# A helical minibinder on the surface of ribonuclease VapC

A protein surface that mixes hydrocarbon with charge poses a difficult chemical problem: a partner must cover the nonpolar groups without stranding their charged neighbors away from water. This site on ribonuclease VapC from Actinomycetes was such a surface, with valines and isoleucines lying among arginines, carboxylates and serines. A 64-residue minibinder met it with two helices.

Target sequence: MIYLDTSVALLSLLGQSGADEAARLILDARATEGLVSSCLLQVEMARAAHRDHFDVRAVDEFIAGVELIEIGPDVIERASVLTGEFNSLGAIHLATATLLDDPRHPVTVLTHDARLADAARSRGVGVIDPLGS

Starting binder: MSIKIKKALAEIVWEIIQELFKKFEEIKNSDDDEELDKITDLIEMFLEIYVELVKEAKKEKEKN

Predicted starting complex, target first:
């Protein structure tokens, strides 16, 4: 199962360096293991579309291919112990990913955010960064 | 601030977040870019507040 954060979602849509690799990883994940994220992803992408002036319909089409997990009390409780020097919104993404992670169906976090990547790795969660080797 | 008051505040903030998500669903496909930006900013802000309230409430519970 691939957990997608906002950094890679936006990378795939903005046409910048690494957009093609991000898009390829997203398509592969959707076709194979499944692509999941938090409901927070939709909020963050909608805000980014407004800020960066790209089409909200591109956001809707993108989100249709992602399973969105609601931000429930269990997610918030886990996020509350993850926040240390890590921001609360990133903690929500990591908390959601760790609640889904399980030995039979491991989660790999697809992110270009170094703080999220480091936090996931430190907890034994797999990480893929489209621009990292 | 007592743990009882922190829990009551957290419940209120959570209710605000739920209403903000309902509003987001109503307007997410609208042409009102300013309202969309405001609602998404508030969702992010209140989520940050809620996480901190839960964190602080757990610290006070553990002291007792």
């Amino acid at each position: 199962m691939i957990y997608l954060d906002t950094s890679v979602a936006l990378l795939s849509l903005l046409g910048q360096s690494g957009a093609d690799e991000a898009a390829r990883l997203i398509l592969d994940a959707r076709a194979t293991e499944g692509l999941v994220s938090s409901c927070l992803l939709q909020v963050e992408m909608a805000r980014a579309a407004h800020r960066d002036h790209f089409d909200v319909r591109a956001v809707d089409e993108f989100i249709a291919g992602v399973e969105l997990i609601e931000i429930g009390p269990d997610v918030i409780e886990r996020a509350s112990v993850l926040t240390g020097e890590f921001n609360s919104l990133g903690a929500i993404h990591l908390a959601t990913a760790t609640l889904l992670d399980d030995p039979r169906h491991p989660v790999t976090v697809l992110t270009h955010d170094a703080r999220l990547a480091d936090a996931a790795r430190s907890r034994g969660v797999g990480v893929i960064d489209p621009l990292g080797s | 601030m007592s743990i009882k008051i922190k829990k009551a505040l957290a419940e209120i903030v959570w209710e605000i977040i739920q209403e903000l998500f309902k509003k987001f669903e109503e307007i997410k496909n609208s042409d009102d870019d300013e309202e969309l930006d405001k609602i998404t900013d508030l969702i992010e802000m209140f989520l940050e507040i809620y996480v901190e309230l839960v964190k602080e409430a757990k610290k006070e519970k553990e002291k007792n």

All structures were computed models, and the binding outcomes were predicted from them rather than measured. Each variant was built on, and compared with, the working design, meaning the best so far. Mutated residues always belong to the binder, and their contact partners to the target.

## The face of the binder's second helix

The first variant, T40Y+E44I, replaced binder Thr40, which lay against target Val43 and Arg47, and binder Glu44, which touched Leu89 and formed a salt bridge with Arg47 near the target's own Glu44. Predicted binding was weaker. Tyr40 added contact with target Glu44, while Ile44 retained only Leu89. Aromatic bulk or a branched nonpolar chain may have suited this charged area poorly.

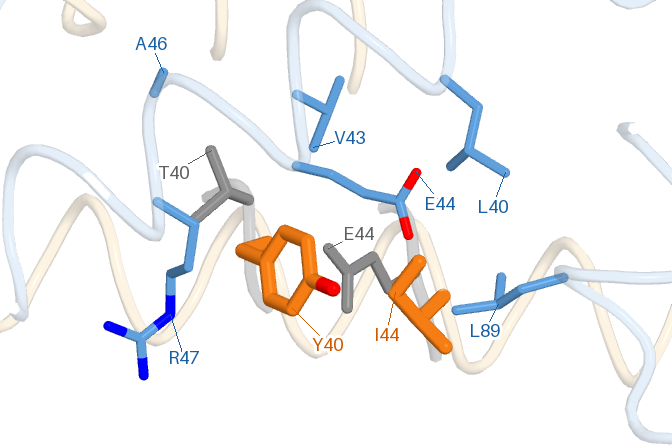
T40Y+E44I, with old side chains gray, new ones orange, and target residues including Val43, Glu44 and Arg47 blue. In every panel, a dashed line is a polar contact in that particular model; only those that persist from model to model count as bonds in the text.

In F21V+V51I+E52D, binder Phe21 had rested on target Val43, Val51 had sat among Ile76, Ala79, Ser80, Ser88 and Ile92, and Glu52 had lacked a steady partner. The combination was expected to hurt. Ile51 kept the same neighbors and Asp52 grazed Ser88, but Val21 no longer reached the target, a plausible source of the loss.

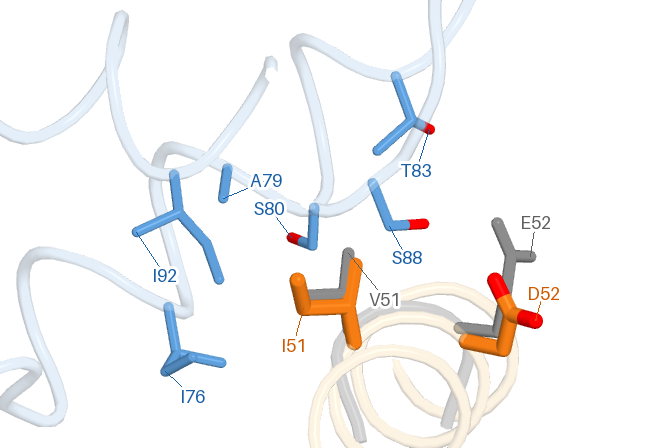
V51I and E52D near target Ile76, Ser80, Ser88 and Ile92.

E48I removed a binder carboxylate lying against target Ser88 and Leu89. Predicted affinity was essentially unchanged. Isoleucine touched the same residues, suggesting that this contact did not depend on charge.

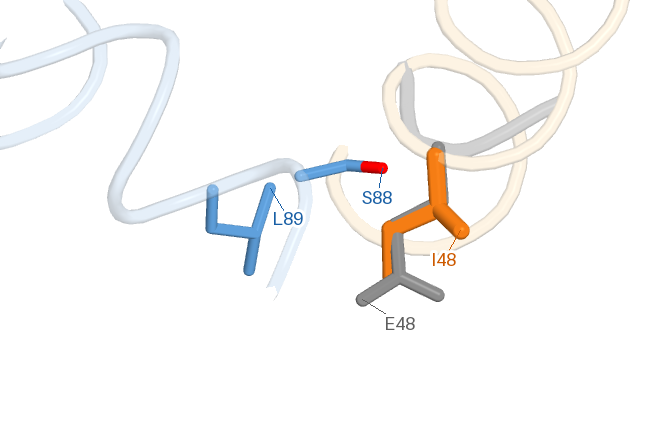
E48I beside target Ser88 and Leu89.

K58Y replaced a lysine that formed a salt bridge with target Glu77, hydrogen-bonded to Ser80 and touched Val81. Predicted binding stayed about level. Tyrosine lay against Glu77 and Val81, and its hydrogen bond to Glu77 perhaps compensated for the lost ion pair.

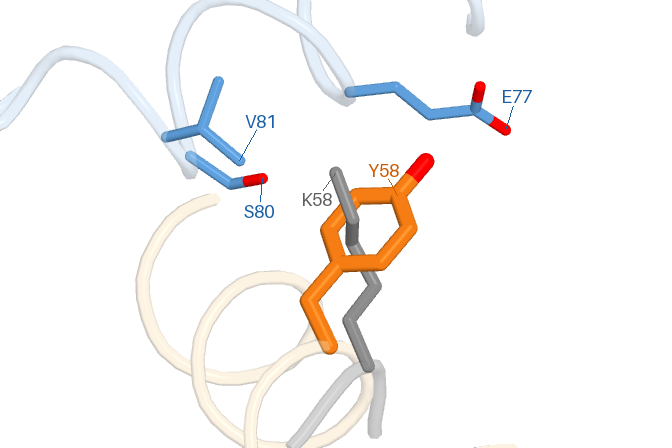
K58Y beside target Glu77, Ser80 and Val81.

F21I+I43N+K58R changed that same lysine along with binder Phe21 and Ile43, both resting on target Val43. Predicted affinity was far lower. The binder could not be placed reliably, so its new contacts were unknown, but losing a ring and introducing a polar amide may have spoiled the nonpolar cover over Val43.

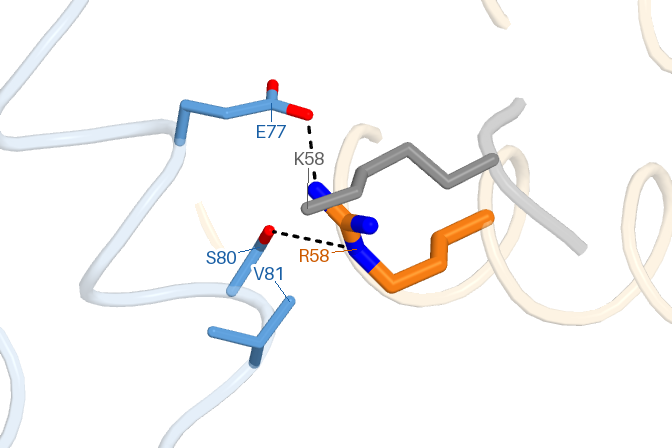
K58R with target Glu77, Ser80 and Val81.

## Along the target's helices

F21L+F24L+L36I altered binder Phe21 on target Val43, Phe24 across Gln42, Val43 and Ala46, and Leu36, then without a regular partner. This variant had weaker predicted binding. Ile36 reached His50, but Leu21 only brushed Val43 and Leu24 lost Gln42 and Ala46. The leucines probably covered this helix less fully than the broad rings had.

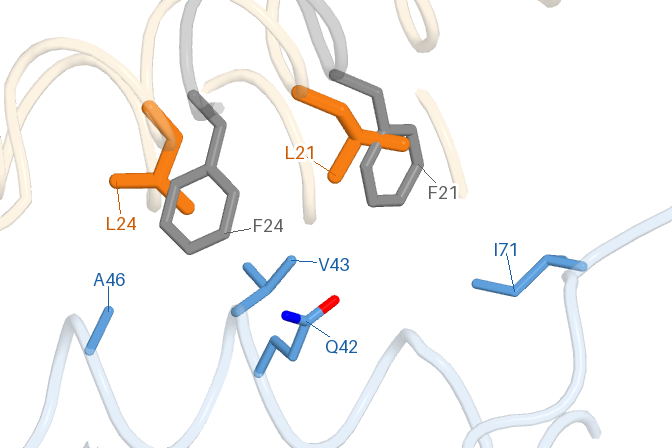
F21L and F24L near target Gln42, Val43, Ala46 and Ile71.

D41K reversed the charge of a binder aspartate that formed a salt bridge with target Arg47. The mutation was expected to help, and this variant replaced the starting sequence as the working design. Lys41 still lay against Arg47, without the bridge. These contacts did not explain the gain, although exposed ion pairs often contribute little because water solvates the separate charges well.

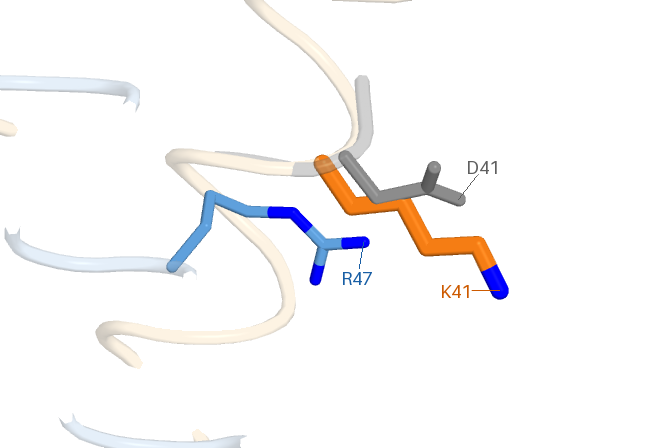
D41K beside target Arg47.

V51A shortened the binder valine seated among target Ile76, Ala79, Ser80, Ser88 and Ile92. Predicted binding became much weaker. Alanine only skimmed Ile76, Ser80 and Ser88, and binder Lys58 lost its bridge to Glu77. As a lone mutation, this gave good grounds to infer that the pocket needed filling.

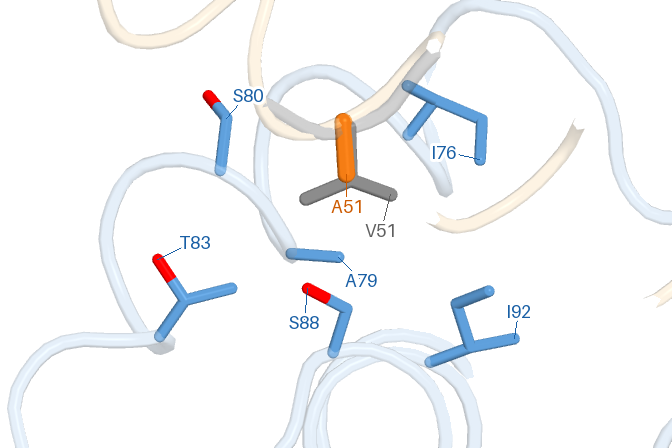
V51A among target Ile76, Ala79, Ser80, Ser88 and Ile92.

D37N+K58R changed binder Asp37, by then paired with target Arg47 and touching His50, and Lys58, paired with Glu77. Predicted affinity was higher, and both mutations entered the working design. Asn37 hydrogen-bonded to His50, while Arg58 touched Val81 and hydrogen-bonded to the side chain and backbone of Ser80. These bonds may have outweighed the former salt bridges, though neither mutation could be credited separately.

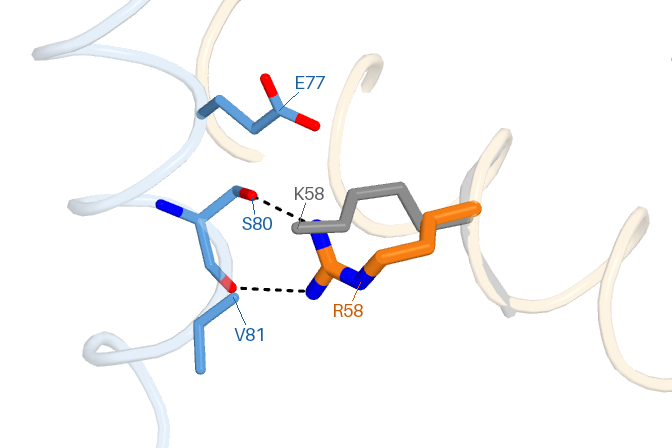
K58R near target Glu77, Ser80 and Val81.

## The target's loop and the surroundings of its Arg47

Before W14M+E25D+E48K, binder Trp14 lay on target loop residue Gly72, Glu25 grazed Gln42, and Glu48 touched Ser88 and Leu89. The set made little difference to predicted binding. Each replacement kept those partners, and binder Lys28 gained a salt bridge with target Asp60 while binder Phe24 lost Val43. Either the positions were tolerant or the effects cancelled.

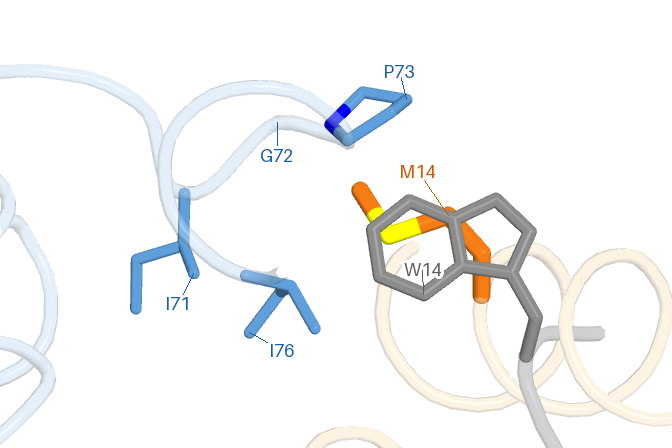
W14M beside target Ile71, Gly72, Pro73 and Ile76.

E44K+Y50L+R58K replaced binder Glu44, bridged to target Arg47 and touching Val43 and Leu89, together with Tyr50 on Ile76 and Arg58 on Ser80 and Val81. Predicted affinity held roughly steady, and the working design stood. Lys44 lay along Leu89 and Arg47 despite the like charge, Leu50 kept Ile76, and Lys58 paired with Glu77. The salt bridge from position 44 thus appeared dispensable in this setting.

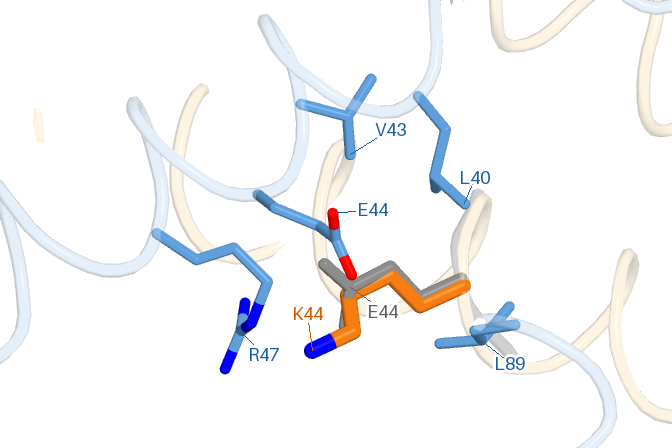
E44K near target Val43, Glu44, Arg47 and Leu89.

D33F+E44D exchanged binder Asp33, hydrogen-bonded to target His50, and shortened the same Glu44. Together they were expected to hurt greatly. Phe33 made only glancing contact with His50 and Val56, and binder Asn37 also lost its bond to His50. Asp44 kept the salt bridge and Leu89 but no longer nestled against Val43 or Arg47. Either the shorter reach or the disruption around His50 could have been responsible.

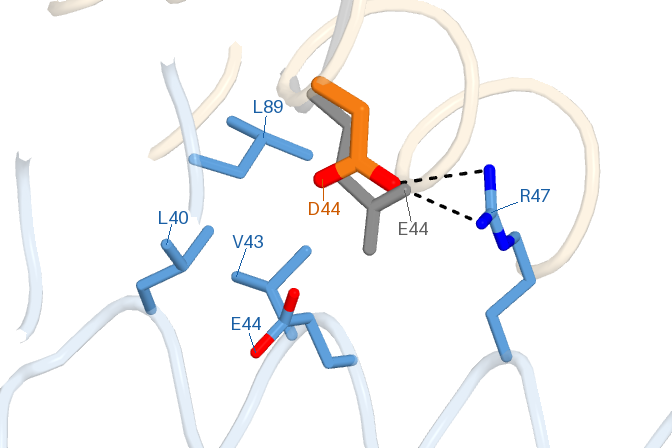
E44D near target Val43, Glu44, Arg47 and Leu89.

W14F+K28M+T40A involved binder Trp14 on target Gly72, Lys28 in faint contact with Gln42, Val56 and Asp60, and Thr40 on Val43 and Arg47. Predicted binding was stronger, and the variant became the working design. Phe14 met Pro73, Ala40 kept Arg47, and Met28 settled against Val56, Val59 and Asp60. Methionine's uncharged, flexible chain plausibly suited those valines, although its contribution was not isolated.

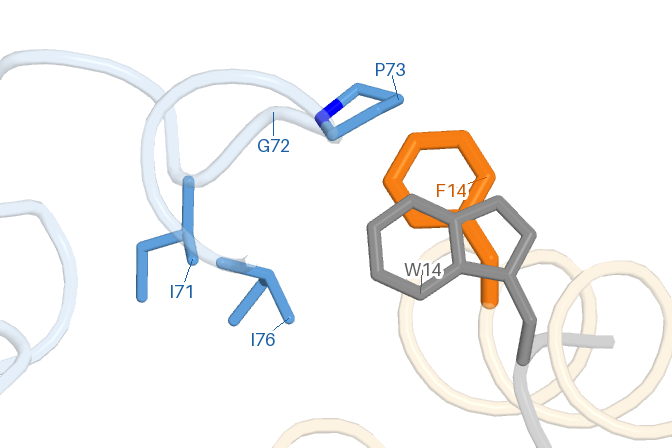
W14F beside target Ile71, Gly72, Pro73 and Ile76.

## The center and rim of the interface

In F21M+A40V+E44D, binder Phe21 had spanned target Cys39, Val43 and Ile71, Ala40 had touched Arg47, and Glu44 had bridged to Arg47 while contacting Val43 and Leu89. The result was a much lower predicted affinity. Val40 added Val43, but Met21 kept only Val43, and Asp44 lost it while retaining the bridge. Reduced coverage from binder positions 21 and 44 was a likely cause.

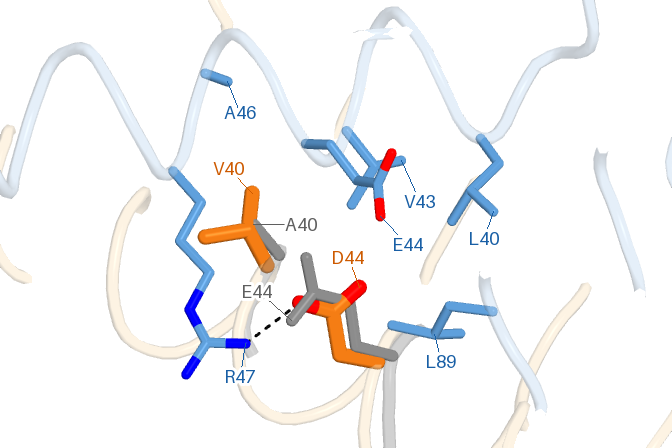
A40V and E44D near target Val43, Ala46, Arg47 and Leu89.

E48I recurred in the newer working design, where binder Glu48 still touched target Ser88 and Leu89. It was expected neither to help nor to hurt. Isoleucine preserved those contacts, again suggesting that extra hydrophobicity earned little here.

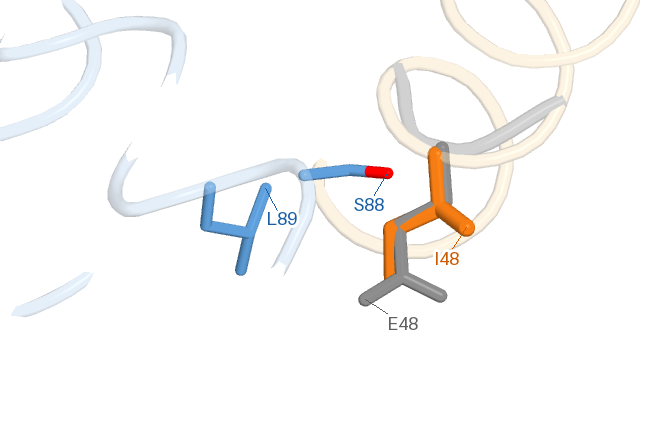
E48I with target Ser88 and Leu89.

N29K changed a binder loop residue that hydrogen-bonded to target Asp60. Predicted binding remained about the same. Lys29 found no lasting partner despite the nearby carboxylate, and binder Met28 lost target Val59. The loop's hydrogen bond therefore seemed a minor contributor.

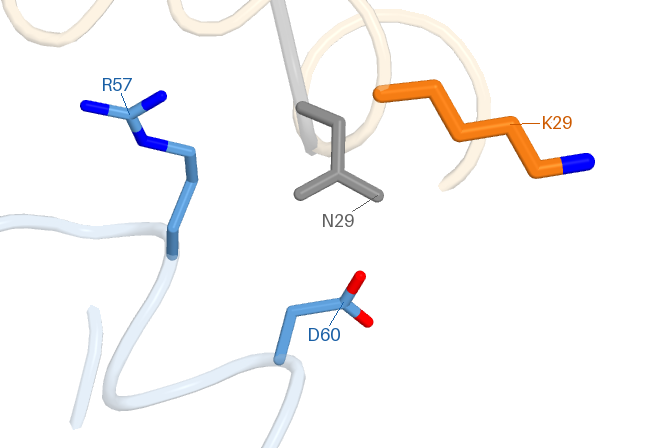
N29K near target Arg57 and Asp60.

A40D+E44R+V51E replaced binder Ala40 and Glu44, both contacting target Arg47, and Val51 in the pocket lined by Ile76 and Ile92. Predicted binding was far weaker. No dependable arrangement of the complex emerged. Burying a carboxylate at position 51 would probably have been costly, but the other mutations may have shared the blame.

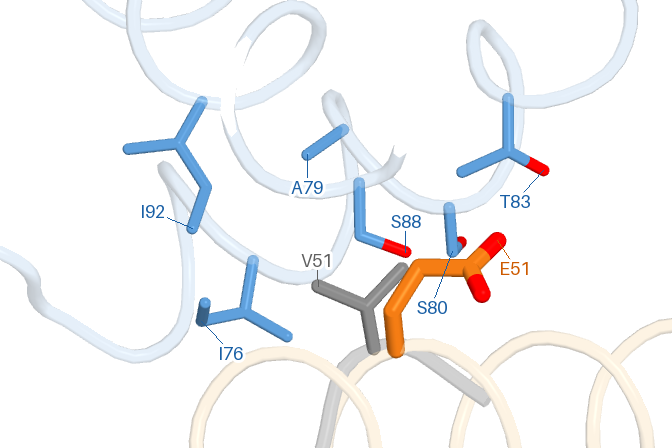
V51E, laid onto the earlier design's pose, among target Ile76, Ala79, Ser80, Ser88 and Ile92.

## The interface as a whole

The best design carried W14F+K28M+D37N+T40A+D41K+K58R. Its interface was modeled with confidence, and its predicted affinity was far higher than that of the starting binder.

Final binder: MSIKIKKALAEIVFEIIQELFKKFEEIMNSDDDEELNKIAKLIEMFLEIYVELVKEARKEKEKN

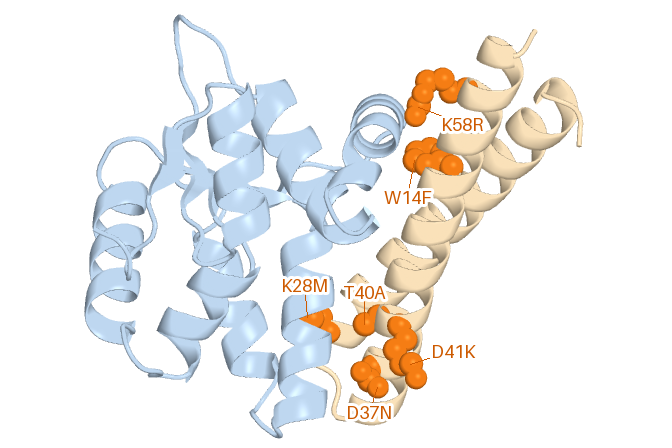
The final complex, with the target pale blue, the binder pale orange and the side chains that differ from the start as orange spheres.

The predictions favored nonpolar cover over two parts of the target. Binder Val51 filled the pocket between target Ile76 and Ile92, while binder Phe21, Phe24 and Ile43 surrounded target Val43. Every variant lacking Phe21 had weaker predicted binding, though each also carried other mutations.

Around this core, the predictions favored lysine at binder position 41, the hydrogen-bonding Asn37 and Arg58 as a pair, and the nonpolar Phe14, Met28 and Ala40 as a group. Binder positions 29 and 48 appeared tolerant, and position 44 accepted glutamate or, in one combination, the similarly long lysine. The predictions argued against shrinking Val51 and, less directly, against charging that position, making binder Ile43 polar, removing the rings at 21 and 24, or shortening binder Glu44 to aspartate. Overall, they seemed to reward close fit more consistently than salt bridges.